# Side-chain choices for a minibinder against a DUF4168 domain

A methionine stands out on the helical face of this target, with two phenylalanines and an arginine from the starting binder gathered around it. The target is a DUF4168 domain-containing protein from Rhodosalinus sediminis, and the binder has 89 residues in three helices. All structures and binding effects here are computed, and none is measured.

Target: MPLRKTLTATTLAFGLAVTAGAMTALSPQSAAAQSAADYSGDQIEAFTMAYLEVMDLREQYVPQLEAAGSEDEQRALIEEANAEIVEAIEGTEGLTLEDYEAIAQAASEDQELQTRIVTRLEEMQQGGE

Starting binder: SEEIEEKLRALERFRRIFGIFMGDEFFGVRNEGGDNRFLRFFLRRLGIEVDEDDDEEIEEEAEKLREKYSRMERIMERILDSLERELRQ

The predicted pose of the binder on its target:
Amino acid sequence: MPLRKTLTATTLAFGLAVTAGAMTALSPQSAAAQSAADYSGDQIEAFTMAYLEVMDLREQYVPQLEAAGSEDEQRALIEEANAEIVEAIEGTEGLTLEDYEAIAQAASEDQELQTRIVTRLEEMQQGGE
Amino acid sequence: SEEIEEKLRALERFRRIFGIFMGDEFFGVRNEGGDNRFLRFFLRRLGIEVDEDDDEEIEEEAEKLREKYSRMERIMERILDSLERELRQ
Repeated sequence: MPLRKTLTATTLAFGLAVTAGAMTALSPQSAAAQSAADYSGDQIEAFTMAYLEVMDLREQYVPQLEAAGSEDEQRALIEEANAEIVEAIEGTEGLTLEDYEAIAQAASEDQELQTRIVTRLEEMQQGGE
Repeated sequence: SEEIEEKLRALERFRRIFGIFMGDEFFGVRNEGGDNRFLRFFLRRLGIEVDEDDDEEIEEEAEKLREKYSRMERIMERILDSLERELRQ
């Protein structure tokens, strides 16, 4: 039980698979820009969808990490969580891990971009019954 | 060997993804940015009930979350450092 999940590093390698199509279309311009004016509505949409999934995964895994009684259990949880995070981000249409990181970084320094993101998150959460 | 090198590269990517997982870019920055909307969103999503007009209550709950996530970050860093040392042996 202990370290076998930690040694399944092959799951982590899947994060490299998404670079070709979406990265080229988004990354050159996204990487050069750190303002809200440089990100399209489609890019913000993709980011917020992935961000919401990552947030939900954190809610799922953090309590389990707190309750874990051994280092081996902690390692297994962390490996599993990381695999699911990669799937959430790279499974989002039009988004790569690099795009996600770039947008998150830019938003941490740009209040207008933060506002666009949180507005979209609130809209998704309210869903409109 | 090639297998070990591949595992070390995977571990480095693993560290990157953990940074994403903790999401500290928004949580740490917006506390005093004059916009509590991320904090309100986080608390609501997590099912933590607060008076949305009570900034003091919102800040108190946000501080509890930040302390919890900081503890988890330290656990992760310790584990990742241990794994990296084992692989570099």

Mutations always refer to the binder. Each variant is compared with the parent sequence, meaning the best design so far.

## R13Y, I17F, F41M, R45A

In helix 1, Arg13 and Ile17 touch the target's Leu97 and Ile85, respectively. In helix 2, Phe41 and Arg45 cover target Leu52 and Met55, and Arg45 pairs with target Asp56.

The variant is predicted to destabilize the complex. Phe17 reaches target Asn82, Val86 and Leu97, but Met41 leaves the Leu52/Met55 patch and Ala45 only grazes it. Exposing that patch and losing the salt bridge may both contribute.

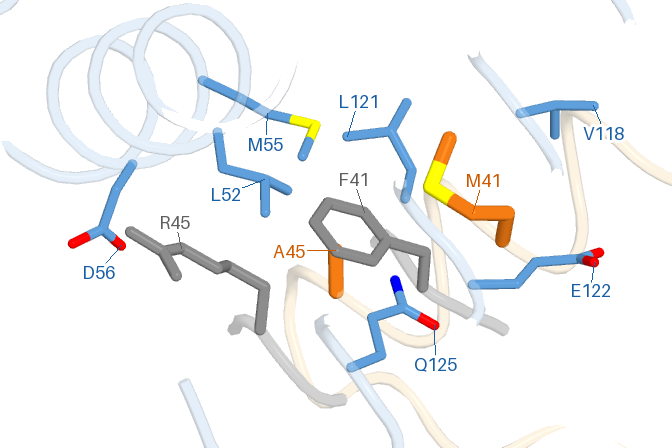
F41M and R45A near target Leu52, Met55 and Asp56, with old side chains gray, new ones orange and target residues blue. Dashes in these pictures mark polar contacts in a single prediction; the text follows the consensus of the predictions, so the two can differ.

## I17G, I20L, F42V, S70E

Binder Ile17 rests on target Ile85, Ile20 on target Tyr100, and Phe42 on target Tyr51 and Met55. Binder Ser70 has no steady partner.

The calculation shows no real preference. Gly17 gives up its packing and Val42 keeps only Met55, while Leu20 spreads across target Ile85, Ile89, Leu97 and Tyr100, possibly compensating.

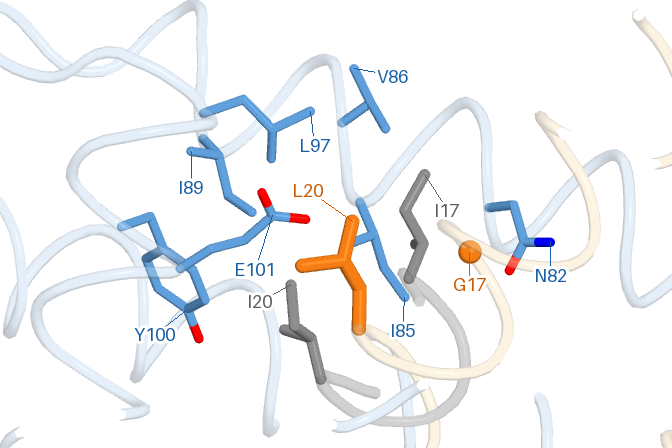
I20L and I17G near target Ile85, Ile89, Leu97 and Tyr100.

## F14M

Phe14, in helix 1, lies against the target's Ile78 and Asn82.

The modelled interface improves, and Met14 is carried forward. It keeps only Asn82, but the binder shifts and its Phe18 gains target Ile78, Ala81 and Asn82. A slimmer, more flexible side chain probably lets the neighboring ring settle in.

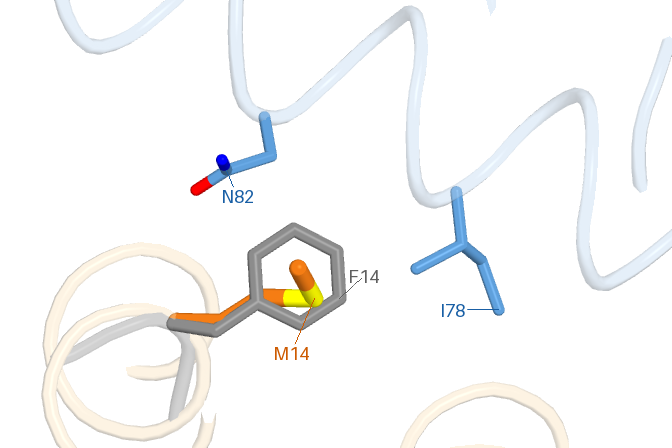
F14M beside target Ile78 and Asn82, with the old binder overlaid on the new pose.

## E73S

Glu73, in helix 3, makes no lasting contact with the target.

Predicted affinity is essentially unchanged, so the parent sequence stays. Serine finds no partner either, as suits a position outside the interface.

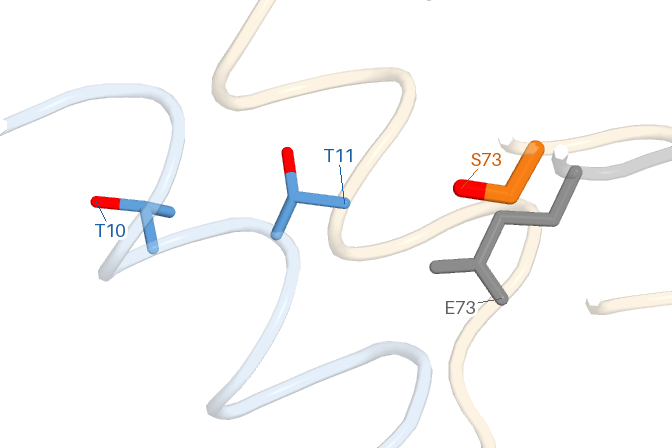
E73S with target Thr10 and Thr11.

## E67R, Y69L, E73N, I79F

All four lie in helix 3. Tyr69 packs against target Arg58 and Val62 and hydrogen-bonds to Glu59, while Ile79 meets target Glu71, Gln74, Arg75 and Ile78. The binder's two glutamates are unengaged.

This combination is strongly disfavored by the calculation. Leu69 loses the target, Phe79 retains only Arg75 and Ile78, and binder Glu86 loses its salt bridge to Arg75. Helix 3 seems to loosen in several places.

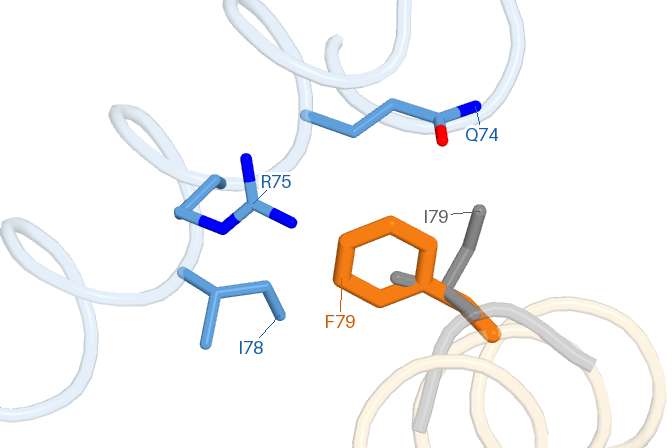
I79F near target Gln74, Arg75 and Ile78, with the old binder overlaid on the new pose.

## R16T, G23Y, R66Y, M72Y

Binder Arg16 pairs with target Glu98 and Glu101, and binder Met72 covers target Val62, Leu65 and Glu66. The binder's Gly23 brushes target Arg58, and its Arg66 is free.

The variant underperforms in silico. Thr16 loses both salt bridges, Tyr72 loses Glu66, and the other new tyrosines find nothing. Removing a positive charge beside two carboxylates is one plausible cost.

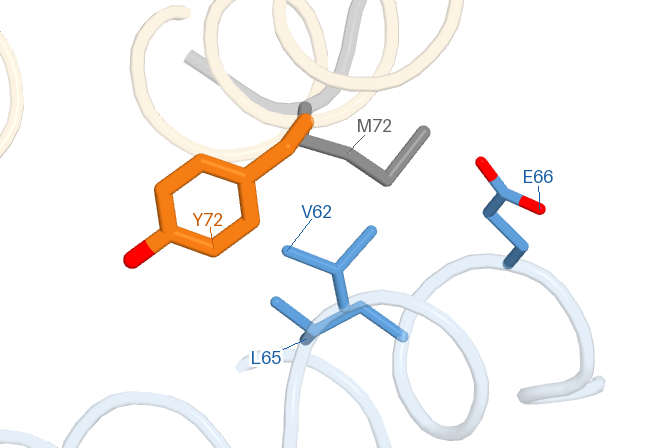
M72Y against target Val62, Leu65 and Glu66.

## I20L

Ile20, in helix 1, now touches the target's Tyr100 and Glu101.

The modelled interface holds level, and isoleucine remains. Leucine meets the same two residues, suggesting that either branching pattern fits.

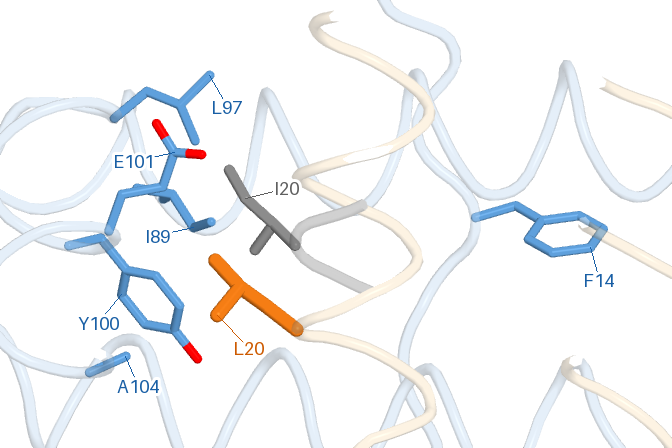
I20L near target Leu97, Tyr100 and Glu101.

## M14L, D24L, G33K, M76Y

Binder Met14 touches target Asn82, and binder Met76 touches target Leu65 and Ile78. Asp24, in helix 1, hydrogen-bonds to target Tyr51 and pairs with Arg58. Binder Gly33 sits in a loop without a partner.

Together these are expected to enhance affinity, and all four enter the parent sequence. Leu24 packs against target Tyr51 and Gln114, Leu14 keeps Asn82, Tyr76 keeps Ile78, and Lys33 stays free. In the shifted pose, binder Lys7 pairs with target Glu79 and binder Leu11 reaches Ile78. Helix 1 may be better seated, though no single mutation can be credited.

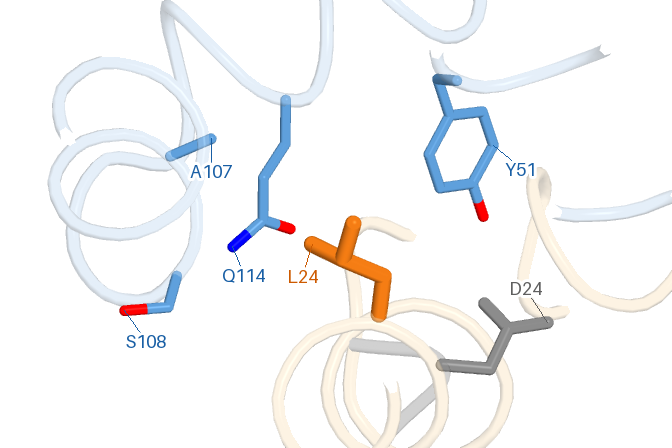
D24L near target Tyr51 and Gln114, with the old binder overlaid on the new pose.

## F27A, G28A, D35V

These run from the end of helix 1 into the following loop. Only Gly28 approaches the target, grazing Gln114.

The modelled interface deteriorates sharply. The replacements add no contacts, and binder Leu24 and Val29 both leave Gln114. The loop may change shape.

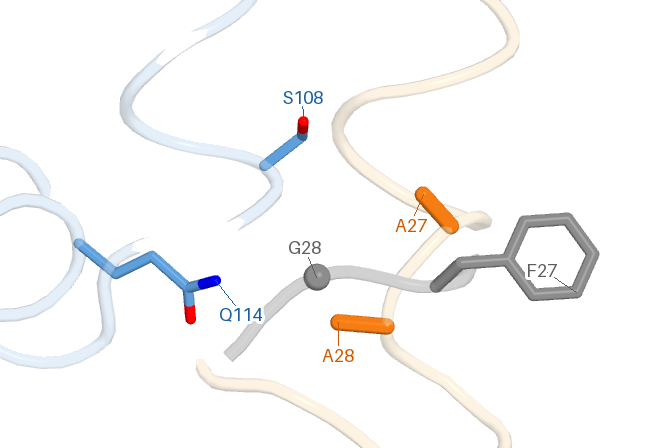
F27A and G28A near target Ser108 and Gln114, with the old binder overlaid on the new pose.

## F18L, R45P, R71K

Binder Phe18 packs against target Val54, Arg58 and Ile85. Binder Arg45 and Arg71 form salt bridges with target Asp56 and Glu66, respectively.

The set is predicted to destabilize the complex severely. Leu18 and Lys71 lose contact, and Pro45 touches target Leu52 and Met55 but cannot pair with Asp56. Proline may also distort helix 2.

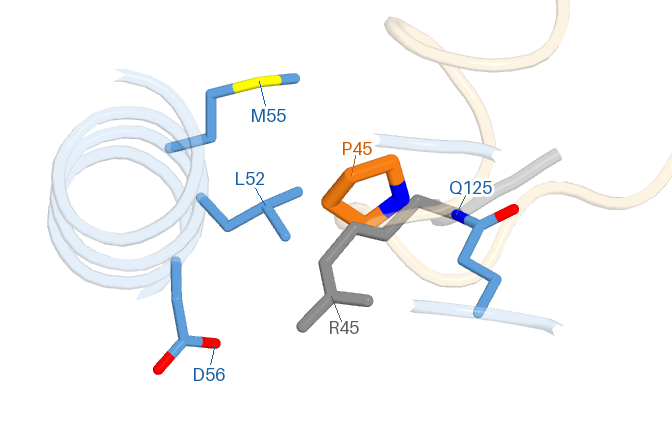
R45P near target Leu52, Met55 and Asp56.

## G28A

The loop glycine that skims target Gln114 now changes alone.

This is expected to reduce affinity. Ala28 has no steady contact, the pose moves, and binder Phe18 loses target Arg58 and Ile85. The turn may need a backbone conformation that glycine adopts more easily.

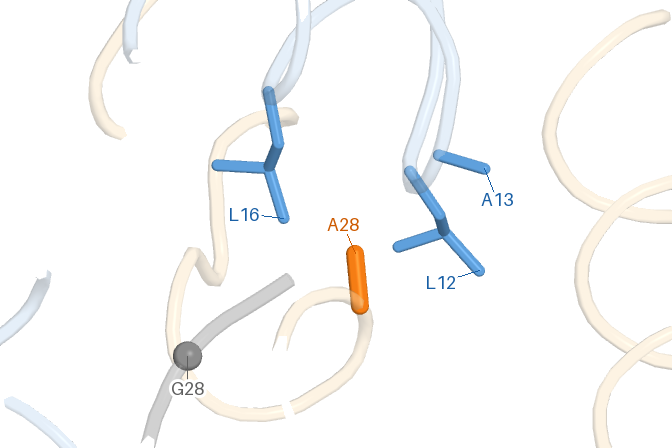
G28A with target Leu12, Ala13 and Leu16, with the old binder overlaid on the new pose.

## F18M, F38W, L46F, R71A

Binder Phe18 and Arg71 have the partners described above. In helix 2, Phe38 sits among target Tyr51, Gln114, Ile117, Val118 and Leu121, and Leu46 touches target Glu59.

The calculation disfavors this variant. Trp38 adds a hydrogen bond to Tyr51 and Phe46 adds target Met55, but Met18 keeps only target Arg58 and Ala71 loses the salt bridge. Binder Phe21 also leaves target Val54, Met55 and Arg58. These losses apparently outweigh the gains.

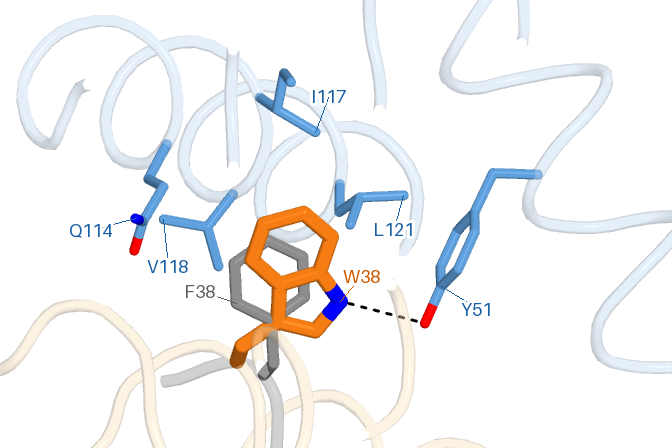
F38W among target Tyr51, Gln114, Ile117, Val118 and Leu121.

## A10M, L46F, Y76R

The binder's Ala10, Leu46 and Tyr76 touch the target's Asn82, Glu59 and Ile78, respectively.

The variant outperforms the parent sequence in silico and replaces it. Met10 keeps Asn82, Arg76 only grazes Ile78, and Phe46 spans Glu59 and target Met55. An extra ring against the methionine sulfur is a plausible benefit, but L46F also appears in the preceding, disfavored set and is never tested alone.

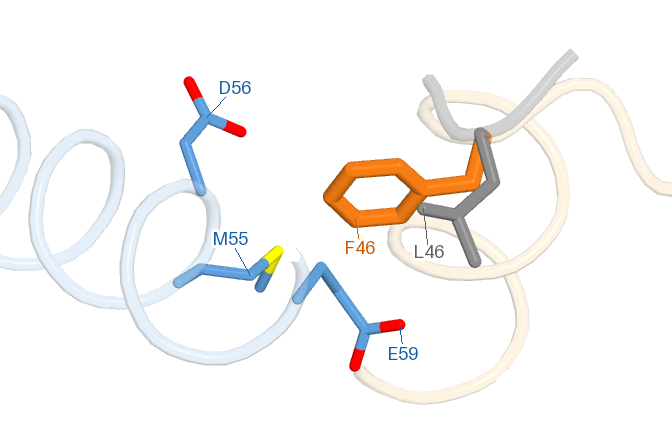
L46F near target Met55, Asp56 and Glu59.

## I17Q, I20R, L24D, G28V

Along helix 1, Ile17 meets target Ile85, Ile20 meets target Ala104 and Ser108, and Leu24 meets target Tyr51 and Gln114. Binder Gly28 skims Gln114.

Predicted affinity falls steeply. Gln17 moves to target Leu97 and hydrogen-bonds to Glu101, but Arg20 scarcely touches the target, and Asp24 and Val28 lose it. Turning this whole nonpolar stripe polar is probably costly, as is replacing the glycine.

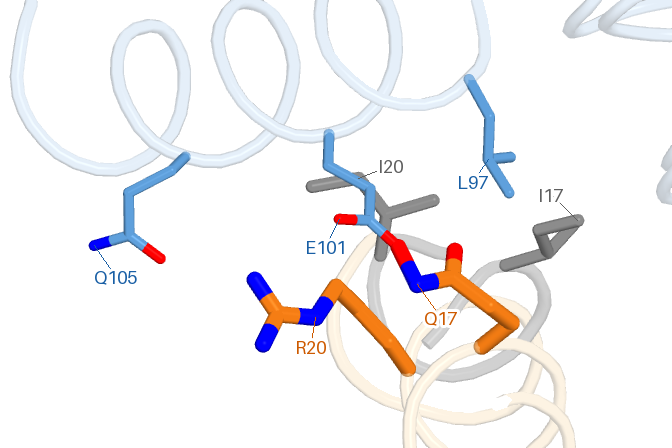
I17Q and I20R near target Leu97, Glu101 and Gln105, with the old binder overlaid on the new pose.

## D35V

Asp35 lies in the loop just before helix 2, with no steady target contact.

The mutation is predicted to destabilize the complex. Valine is equally unengaged, so its contacts offer no explanation. Aspartate often caps the start of a helix and may do so here.

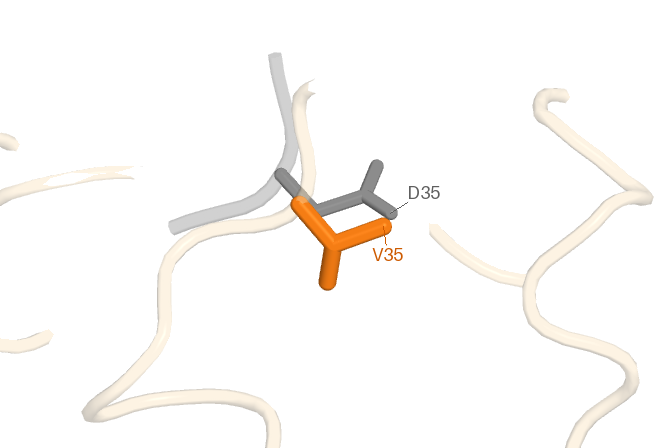
D35V, with no target residue close enough to draw.

## F42I

Phe42, in helix 2, packs against target Met55 and Glu59.

The modelled interface deteriorates badly. Ile42 keeps only Met55, and the binder shifts, losing helix 1 contacts with target Glu79, Asn82 and Ile85. The ring may help set this pose, although valine is tolerated here in an earlier background with other mutations.

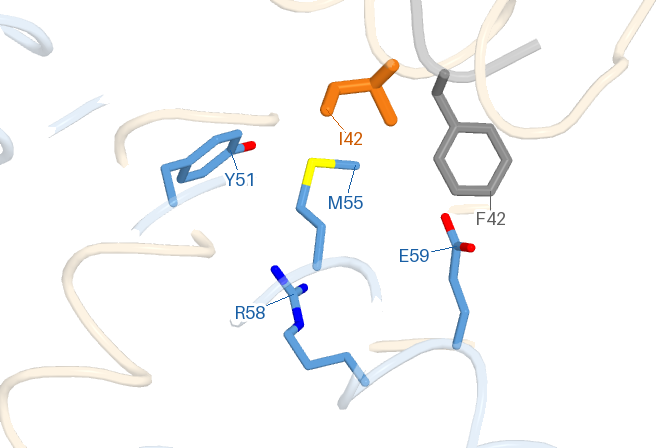
F42I near target Tyr51, Met55, Arg58 and Glu59.

## F26Y, F41M, Y69F, E73Y

Binder Phe41 bridges target Leu52, Met55, Leu121 and Gln125, and binder Tyr69 hydrogen-bonds to target Arg58. The binder's Phe26 and Glu73 have no steady partners.

This variant underperforms by a wide margin in silico. Met41 again abandons Leu52 and Met55, while Phe69, lacking the hydroxyl, moves to target Val62. The new tyrosines add no contacts, so the first two changes are the likelier causes.

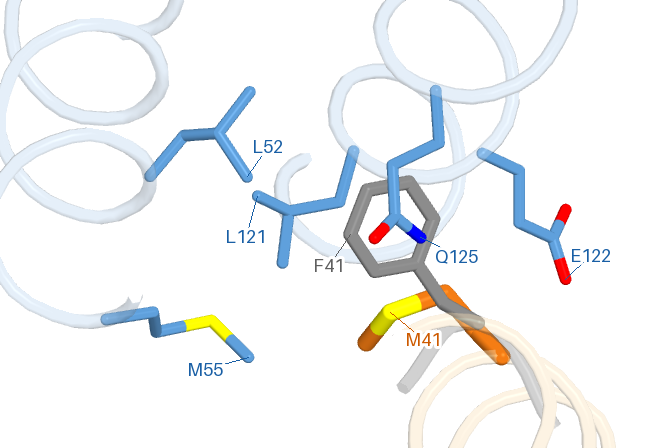
F41M near target Leu52, Met55, Leu121 and Gln125.

## L14R, M22L, R44K, F46L

Binder Leu14 now rests on target Ile78, and binder Phe46 on target Met55 and Glu59. The binder's Met22 brushes target Arg58, and its Arg44 touches target Gln125.

These mutations are expected to reduce affinity greatly. Leu22 and Lys44 keep their partners, but Arg14 trades Ile78 for target Asn82 and Leu46 loses Met55. Giving up both hydrophobic contacts is a likely cause.

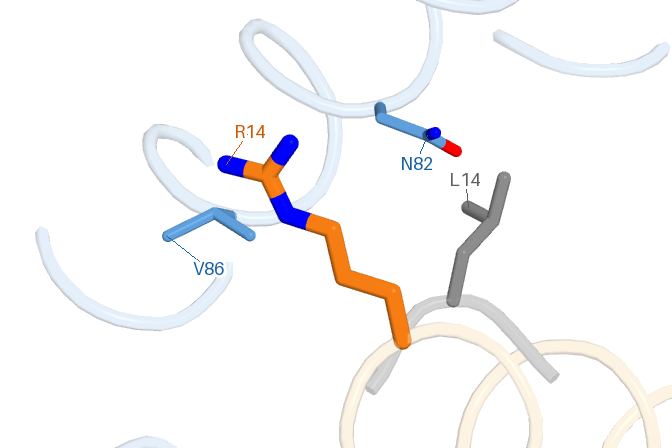
L14R near target Asn82 and Val86, with the old binder overlaid on the new pose.

## What this target wants from a binder

The best design carries A10M, F14L, D24L, G33K, L46F and M76R. It far outperforms the start in silico, with a confidently predicted interface.

Final binder: SEEIEEKLRMLERLRRIFGIFMGLEFFGVRNEKGDNRFLRFFLRRFGIEVDEDDDEEIEEEAEKLREKYSRMERIRERILDSLERELRQ

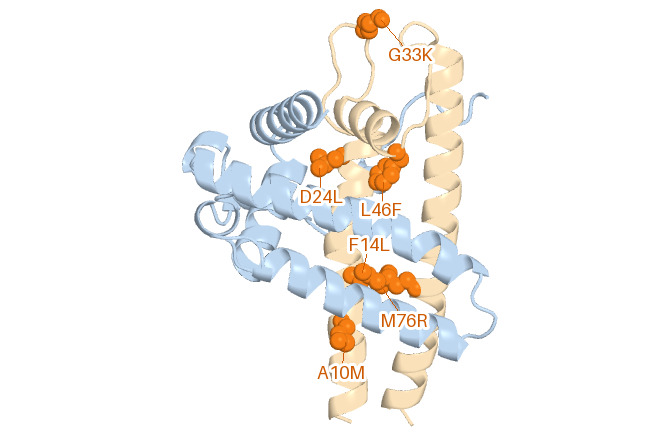
The final complex, with the target pale blue, the binder pale orange and side chains that differ from the start as orange spheres.

The predictions favor aromatic cover around target Met55, supplied by binder Phe21, Phe41, Phe42 and Phe46. Binder Phe38 extends this toward target Val118 and Leu121, and binder Phe18 lies against target Arg58 and Ile85. Along helix 1, they favor methionine or leucine at 14 and aliphatic side chains at 17, 20 and 24, though 17 tolerates glycine in one combination.

Around that core, the favored design pairs binder Lys7, Arg16, Arg37, Arg45 and Arg71 with target Glu79, Glu101, Glu122, Asp56 and Glu66, respectively. Binder Glu25 and Tyr69 engage target Arg58, and binder Glu86 engages target Arg75. None of these polar contacts is tested in isolation.

The clearest changes to avoid, each disfavored alone, are F42I, G28A and D35V, so the loop deserves care even where it makes little contact. On weaker evidence from combined mutations, the predictions also argue against removing the rings at binder positions 18 and 41, dropping the arginine salt bridges, or adding charge to the nonpolar face of helix 1.